Designing a minibinder against S-adenosylmethionine decarboxylase

The target is S-adenosylmethionine decarboxylase, an enzyme of polyamine biosynthesis. The site is a surface of helices and adjoining loops that mixes nonpolar and charged side chains.

Target sequence: MKDLAPDIYRQRFVIEGYPVRPVTDTDIQEYLSGLSAVLDMTELLSPVTHQSDQYGWAGWIHWENSGAHFYAWDKPRLFFSVDIYTCKAFEPSTALRYTQEFFNTTELESREF

Starting binder, 82 residues: GEEELKDLSKEEMKEYKKLKKKVAEMAEKNGLFAGSRRENRKFLFEKLQAHNFKKYKKMGLSSEEMKEEISKEVRRIFRRRR

Here is the predicted structure of the unmutated complex.
């Protein structure tokens, strides 16, 4: 695949998993706040959450270098997914280990794009 | 604002630099979140202090008040690991 802008750094990382209990808005806010600190991302606003009939909970944080989107489902099963998209390099394994610690689970998958 | 981000006192700047140095040393020794549970908890505590230092000082929190708030956050985060 051709890189249309090789002089613009972009890093994308997805982490998904099975939480051991339903994820709340407070969990998402704490998770995104801690993620920002662990990845050295400067927050431009506090984490924002919304409850949706379709998803359960959604959360978002905007960083100086892009941000992260978080989704949590209660139905048809407990599940979360977080998309990290940045213009600043970070270690994916750090994000993964932090997420494992936060959600108390080893049932995680991740994908770089 | 922007002006307050630049207006740390000399003593506050010294404290901030010590925190950043401590975080860097911990990362060198244990990696980023790659240690034992206790080591990762300590790392997160110091990391959150450094990360939020300017924000909390702008809000008027003393160093002790900041540490108390960070300790509560770390406890909540690590409680979910159990």
């Amino acid at each position: 695949m051709k890189d249309l802008a090789p002089d613009i750094y972009r890093q994308r990382f997805v982490i998904e998993g099975y939480p051991v209990r339903p994820v709340t808005d407070t969990d998402i806010q704490e998770y995104l706040s801690g993620l920002s600190a662990v990845l050295d991302m400067t927050e431009l606003l506090s984490p924002v959450t919304h409850q949706s009939d379709q998803y359960g909970w959604a959360g978002w944080i905007h960083w100086e270098n892009s941000g992260a989107h978080f989704y949590a489902w209660d139905k048809p099963r407990l599940f979360f997914s977080v998309d990290i998209y940045t213009c600043k390099a970070f270690e994916p394994s750090t994000a993964l280990r932090y997420t494992q610690e936060f959600f108390n689970t080893t049932e995680l998958e991740s994908r770089e794009f | 604002g922007e002006e307050e981000l630049k207006d740390l006192s000399k003593e506050e700047m010294k404290e901030y630099k010590k925190l950043k140095k401590k975080v860097a040393e911990m990362a060198e020794k244990n990696g980023l979140f790659a240690g034992s549970r206790r080591e990762n908890r300590k790392f997160l505590f110091e990391k959150l202090q450094a990360h939020n230092f300017k924000k909390y000082k702008k809000m008027g929190l003393s160093s002790e008040e900041m540490k108390e708030e960070i300790s509560k956050e770390v406890r909540r985060i690590f409680r979910r690991r159990r």

Every structure and effect here comes from a model's assessment of the interface, not from measurement. Each variant is made from, and compared with, the baseline, meaning the best design so far. All substitutions are in the binder, and only those that improve on the baseline carry forward.

1. Problem: What does methionine in place of Lys47, in helix 2, do? Solution: Predicted binding is greatly reduced. Lys47 lies against the target's Ala37 and Val38 and forms a salt bridge with its Asp40, whereas the variant cannot be placed reliably. Methionine keeps a long side chain but has no charge, which suggests that the salt bridge matters.

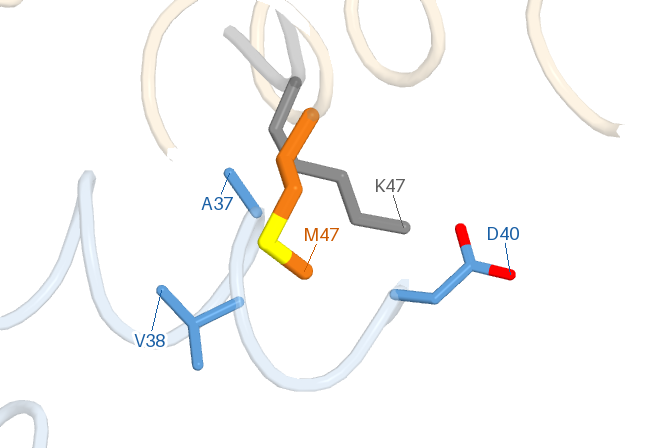
Methionine (orange) in place of Lys47 (gray), with target Ala37, Val38 and Asp40 (blue). Dashes in these pictures mark polar contacts in a single prediction; some don't hold up in repeat predictions, and the text doesn't count them.

2. Problem: What follows from isoleucine in place of His51 (helix 2) with lysine in place of Glu73 (helix 3)? Solution: Predicted binding is about unchanged. Isoleucine touches target Ala37, as histidine does. Lys73 removes a like-charge encounter with target Glu30, but gives up a hydrogen bond to target Ser33 and finds no lasting partner. Elsewhere, binder Arg81 gains a hydrogen bond and binder Asn40 loses one, so gains and losses may cancel.

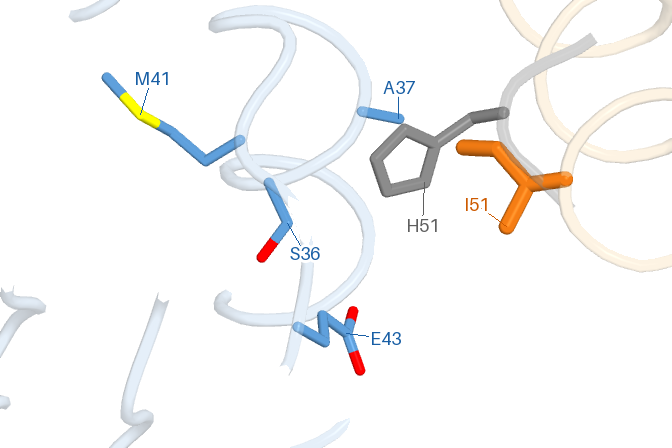
Isoleucine in place of His51, with target Ser36, Ala37, Met41 and Glu43.

3. Problem: How does lysine in place of His51 fare? Solution: It brings a predicted loss. Histidine rests on target Ala37, while the lysine variant has no dependable docked position. A flexible, charged chain may suit this small nonpolar spot less well than the ring.

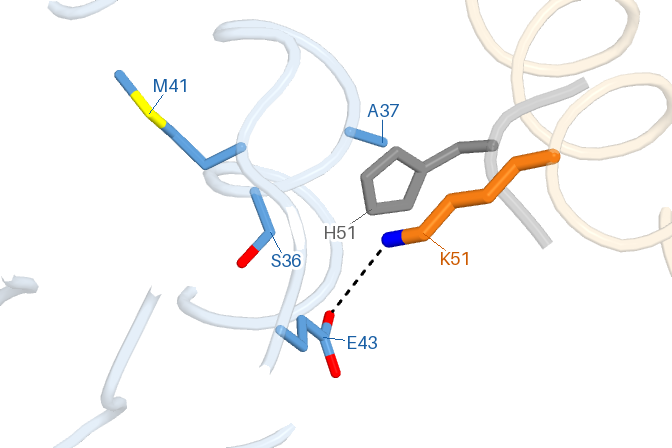
Lysine in place of His51, with target Ser36, Ala37, Met41 and Glu43.

4. Problem: What happens in helix 2 with arginine in place of Asn40 and tyrosine in place of Leu44? Solution: Predicted affinity falls. In the baseline, Asn40 hydrogen-bonds to target Glu101 and Leu44 grazes target Val38. The variant's placement is uncertain. Both new side chains are larger and might crowd the interface, but neither can be blamed alone.

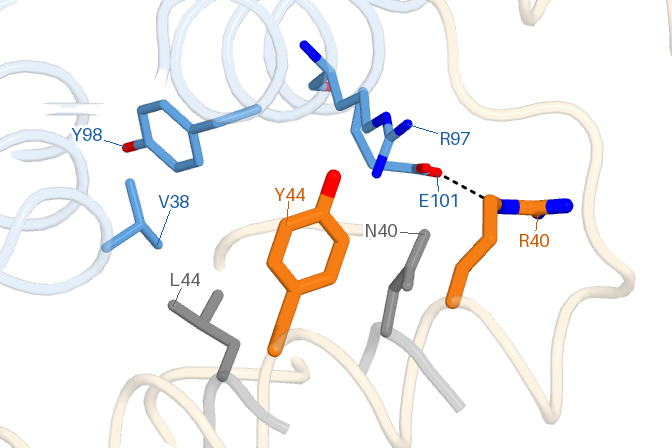
Arginine in place of Asn40 and tyrosine in place of Leu44, with target Val38, Arg97, Tyr98 and Glu101.

5. Problem: What does isoleucine in place of His51 do by itself? Solution: The design is far less likely to bind, by the model. Histidine's contact with target Ala37 gives way to an unsettled complex. Since variant 2 tolerates the same isoleucine, its Lys73 appears to compensate, perhaps by relieving repulsion from target Glu30.

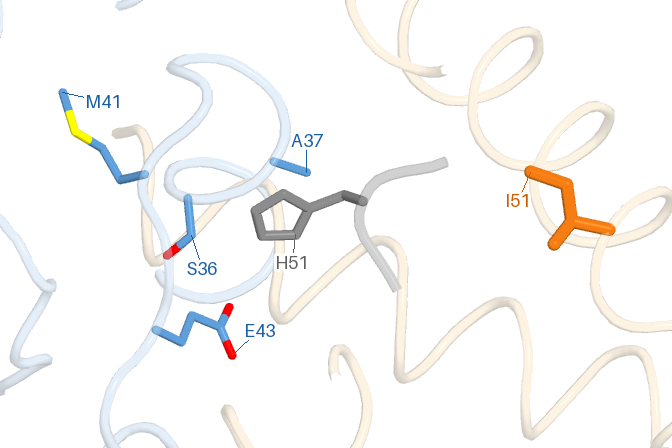
Isoleucine in place of His51, laid onto the earlier design's pose, with target Ser36, Ala37, Met41 and Glu43.

6. Problem: How does leucine in place of Arg81, in the C-terminal loop, compare? Solution: The predicted loss is large. Arg81 only brushes target Phe102, yet with leucine the model finds no convincing arrangement. So faint a contact does not explain the result.

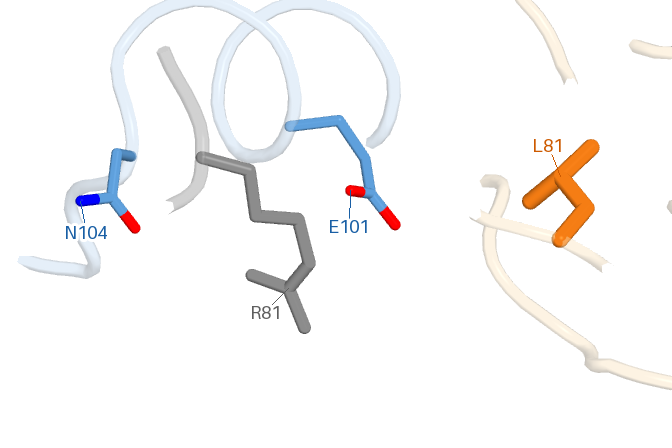
Leucine in place of Arg81, laid onto the earlier design's pose, with target Glu101 and Asn104.

7. Problem: What is the effect of arginine in place of Leu44? Solution: Predicted affinity falls sharply. Leucine just reaches target Val38, and the arginine variant cannot be docked with confidence. A long, charged side chain is plausibly hard to accommodate beside this nonpolar patch.

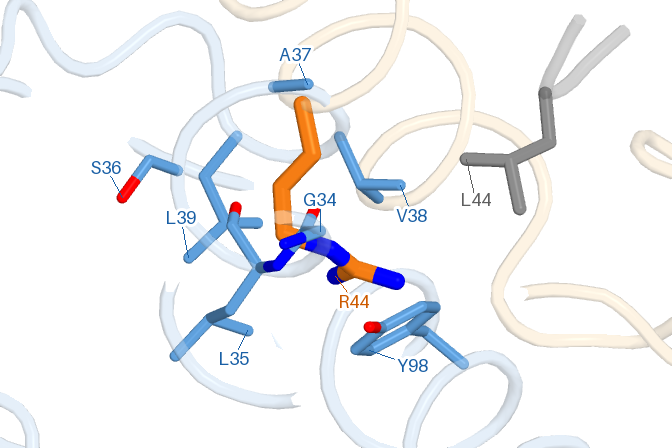
Arginine in place of Leu44, laid onto the earlier design's pose, with target Gly34 through Leu39 and Tyr98.

8. Problem: What does asparagine in place of Arg81 do? Solution: Predicted binding is improved, and this variant becomes the baseline. Position 81 exchanges its glancing contact with target Phe102 for a backbone hydrogen bond to target Arg21. The binder shifts, and its Arg82 now forms salt bridges with the target's Asp27 and Glu30 and leans on Phe102. These gains seem to outweigh the lost links from binder Glu73 to target Ser33 and from binder Arg76 to target Glu30.

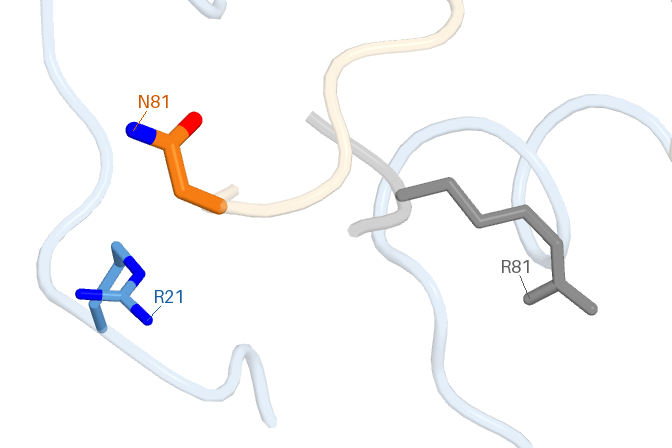
Asparagine in place of Arg81, with the old binder laid onto the new pose, beside target Arg21.

9. Problem: How does tyrosine in place of His51 fare? Solution: Predicted binding is much reduced. Histidine sits against target Ala37, but tyrosine leaves the binder without a trustworthy position. An aromatic ring alone is apparently not enough, and histidine's particular size and polarity may count.

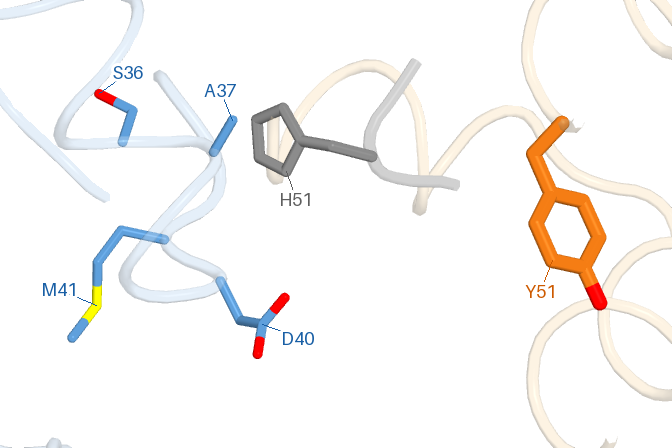
Tyrosine in place of His51, laid onto the earlier design's pose, with target Ser36, Ala37, Asp40 and Met41.

10. Problem: What comes of leucine in place of Lys47? Solution: Predicted affinity falls. Leucine still meets target Val38 but loses both the packing against target Ala37 and the salt bridge to target Asp40. As with methionine, a nonpolar chain seems to do only part of lysine's job.

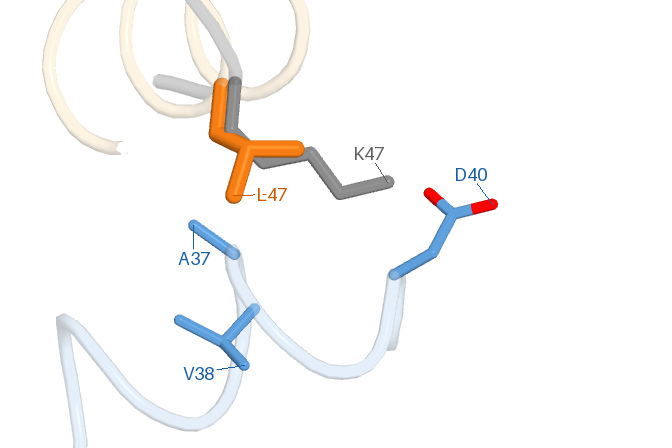
Leucine in place of Lys47, with target Ala37, Val38 and Asp40.

11. Problem: What happens with tyrosine in place of Leu44 and phenylalanine in place of Ile77, in helix 3? Solution: The pair gives a predicted loss. Tyr44 settles against target Val38 and Tyr98, but Phe77 only skims target Glu101, losing isoleucine's packing with target Tyr98 and Phe102. The binder shifts, and its Asn40 no longer hydrogen-bonds to target Glu101. The added bulk may displace the helices, though the two effects cannot be separated.

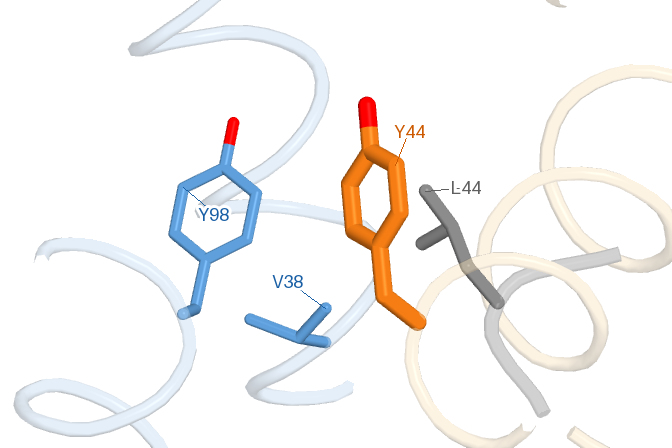
Tyrosine in place of Leu44, with target Val38 and Tyr98.

12. Problem: What follows from aspartate in place of Leu32, in a loop, with asparagine in place of His51? Solution: By the model, binding is less likely. Asp32 keeps leucine's contact with target Thr94 and the backbone hydrogen bond to target Arg97. Asn51 only grazes target Ser36, Ala37 and Asp40. Looser packing on Ala37 is a possible cause, but the new charge at position 32 may also contribute.

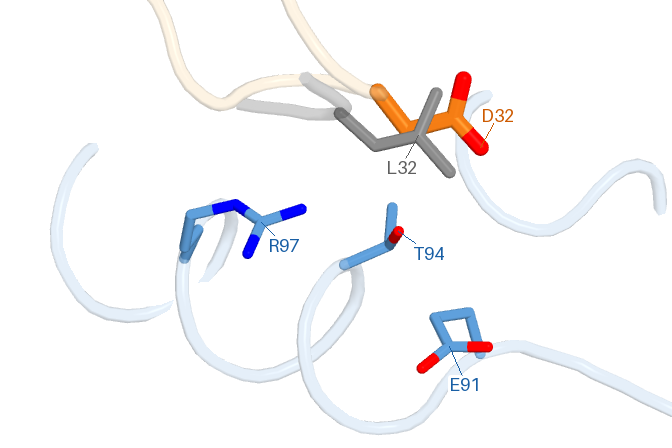
Aspartate in place of Leu32, with target Glu91, Thr94 and Arg97.

13. Problem: What happens with methionine in place of Glu4, in the N-terminal loop, and isoleucine in place of Leu48, in helix 2? Solution: Predicted affinity rises greatly, and both substitutions join the baseline. Glu4 has no stable partner, whereas Met4 lies against target Asp40. Position 48 moves its contact from target Ala37 to Val38. The binder's Arg37, Arg41 and His51 gain contacts with the target's Asn104, Glu101 and Met41, respectively, while binder Ile77 leaves target Phe102. Removing a negative charge and reseating helix 2 could each help, and neither substitution is tested alone.

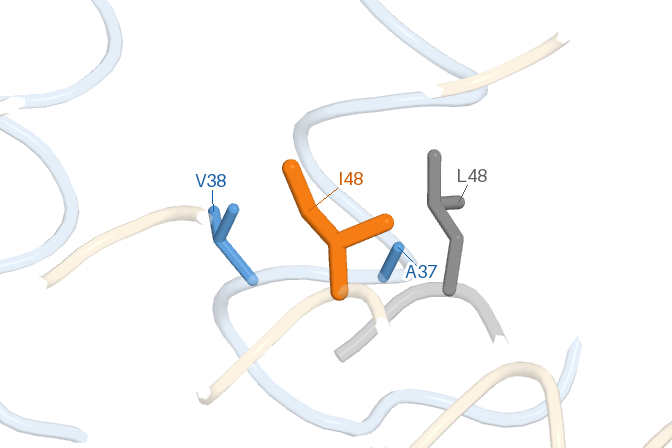
Isoleucine in place of Leu48, with target Ala37 and Val38.

14. Problem: What is the effect of glutamate in place of Lys18, in helix 1? Solution: Predicted binding is essentially unchanged, so the baseline stays. Neither residue makes a lasting contact with the target, which probably explains why even a charge reversal is tolerated.

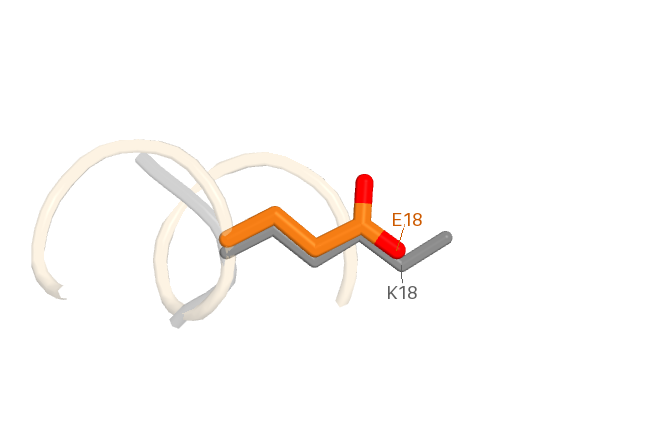
Glutamate in place of Lys18, with no target residue close enough to draw.

15. Problem: How do glutamine in place of Asn40 and glutamine in place of Ile77 fare together? Solution: Predicted binding is reduced. Asn40 hydrogen-bonds to target Arg97, including its backbone, and to target Glu101. Gln40 touches both, but its hydrogen bonds go to target Gln100 and Glu101. Gln77 loses isoleucine's packing against target Gly34 and Tyr98. Either the rearranged bonds or a polar group at a nonpolar contact could be responsible.

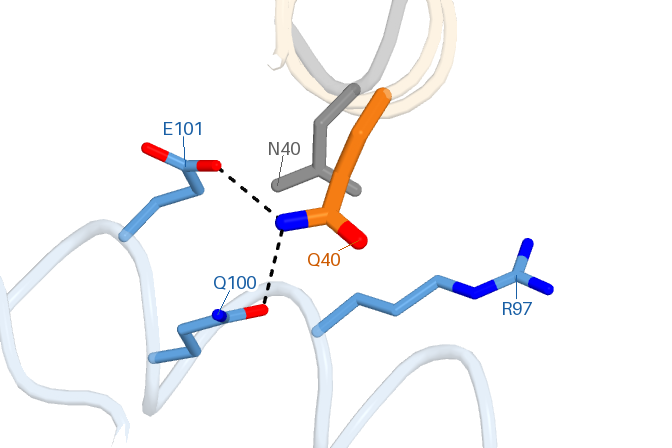
Glutamine in place of Asn40, with target Arg97, Gln100 and Glu101.

16. Problem: What comes of tyrosine in place of Arg79 and isoleucine in place of Arg82, both in the C-terminal loop? Solution: The result is a predicted loss. Arg79 pairs with target Glu30, while Arg82 pairs with target Asp27 and Glu30 and rests on target Phe102. Neither replacement holds a steady contact. Binder Arg80 picks up a salt bridge to target Asp27, which may soften the loss.

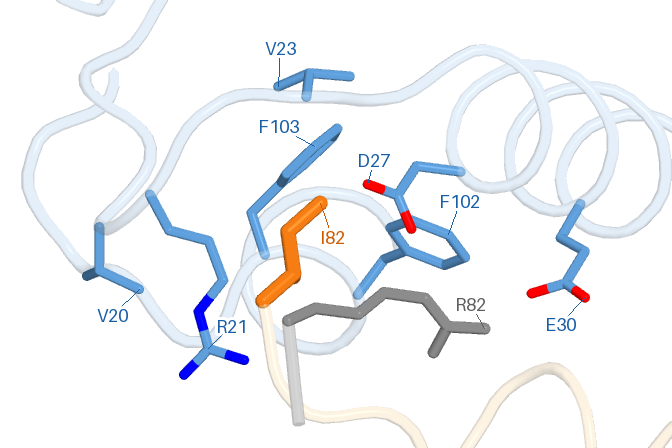
Isoleucine in place of Arg82, with target residues including Asp27, Glu30 and Phe102.

17. Problem: What does tyrosine in place of Arg82 do? Solution: Predicted affinity falls steeply. Tyrosine lies against target Arg21, Asp27 and Phe103 but cannot make arginine's salt bridges, and binder His51 loses touch with target Met41. New packing seems a poor exchange for charge pairing here. Unlike in variant 16, no neighboring arginine gains a bridge, which may explain the larger loss.

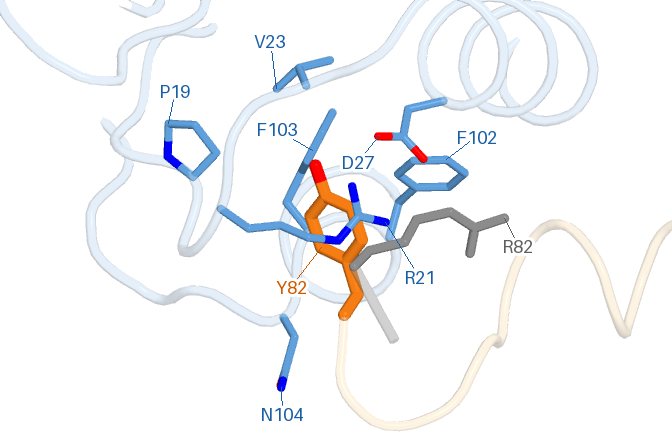
Tyrosine in place of Arg82, with target residues including Arg21, Asp27, Phe102 and Phe103.

The best design overall is variant 13, a large predicted gain over the start. It carries methionine in place of Glu4, isoleucine in place of Leu48 and asparagine in place of Arg81.

Final sequence: GEEMLKDLSKEEMKEYKKLKKKVAEMAEKNGLFAGSRRENRKFLFEKIQAHNFKKYKKMGLSSEEMKEEISKEVRRIFRRNR

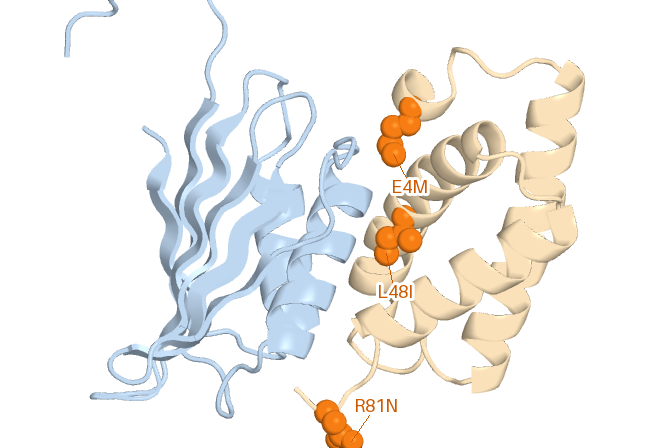
The whole final complex, with the target pale blue, the binder pale orange and side chains that differ from the start as orange spheres.

The predictions favor a binder that covers the target's nonpolar patch with moderately sized aliphatic side chains: Leu44 and Ile77 against target Tyr98, and Ile48 against target Val38. Around that patch, they favor positive charges facing the target's acids. Binder Arg37 and Arg41 pair with target Glu101, Lys54 with target Asp40, Arg79 with target Glu30, and Arg82 with target Asp27 and Glu30.

The model also prefers histidine at binder position 51, against target Ala37, Asp40 and Met41, and asparagine at 81, with its backbone hydrogen bond to target Arg21. Lysine is preferred at 47, although in the final complex it lies against target Val38 and Thr94 without its earlier salt bridge. Binder Met4, Ile48, Ile77 and the hydrogen-bonding Asn40 are supported only by paired substitutions.

By these predictions, the changes to avoid are nonpolar replacements for Lys47, replacing His51 on its own, leucine at 81 and removing the charge of Arg82. Bulky or charged residues at 44, longer ones at 40, and aromatic or polar ones at 77 also look unfavorable, though most were tried only in combination.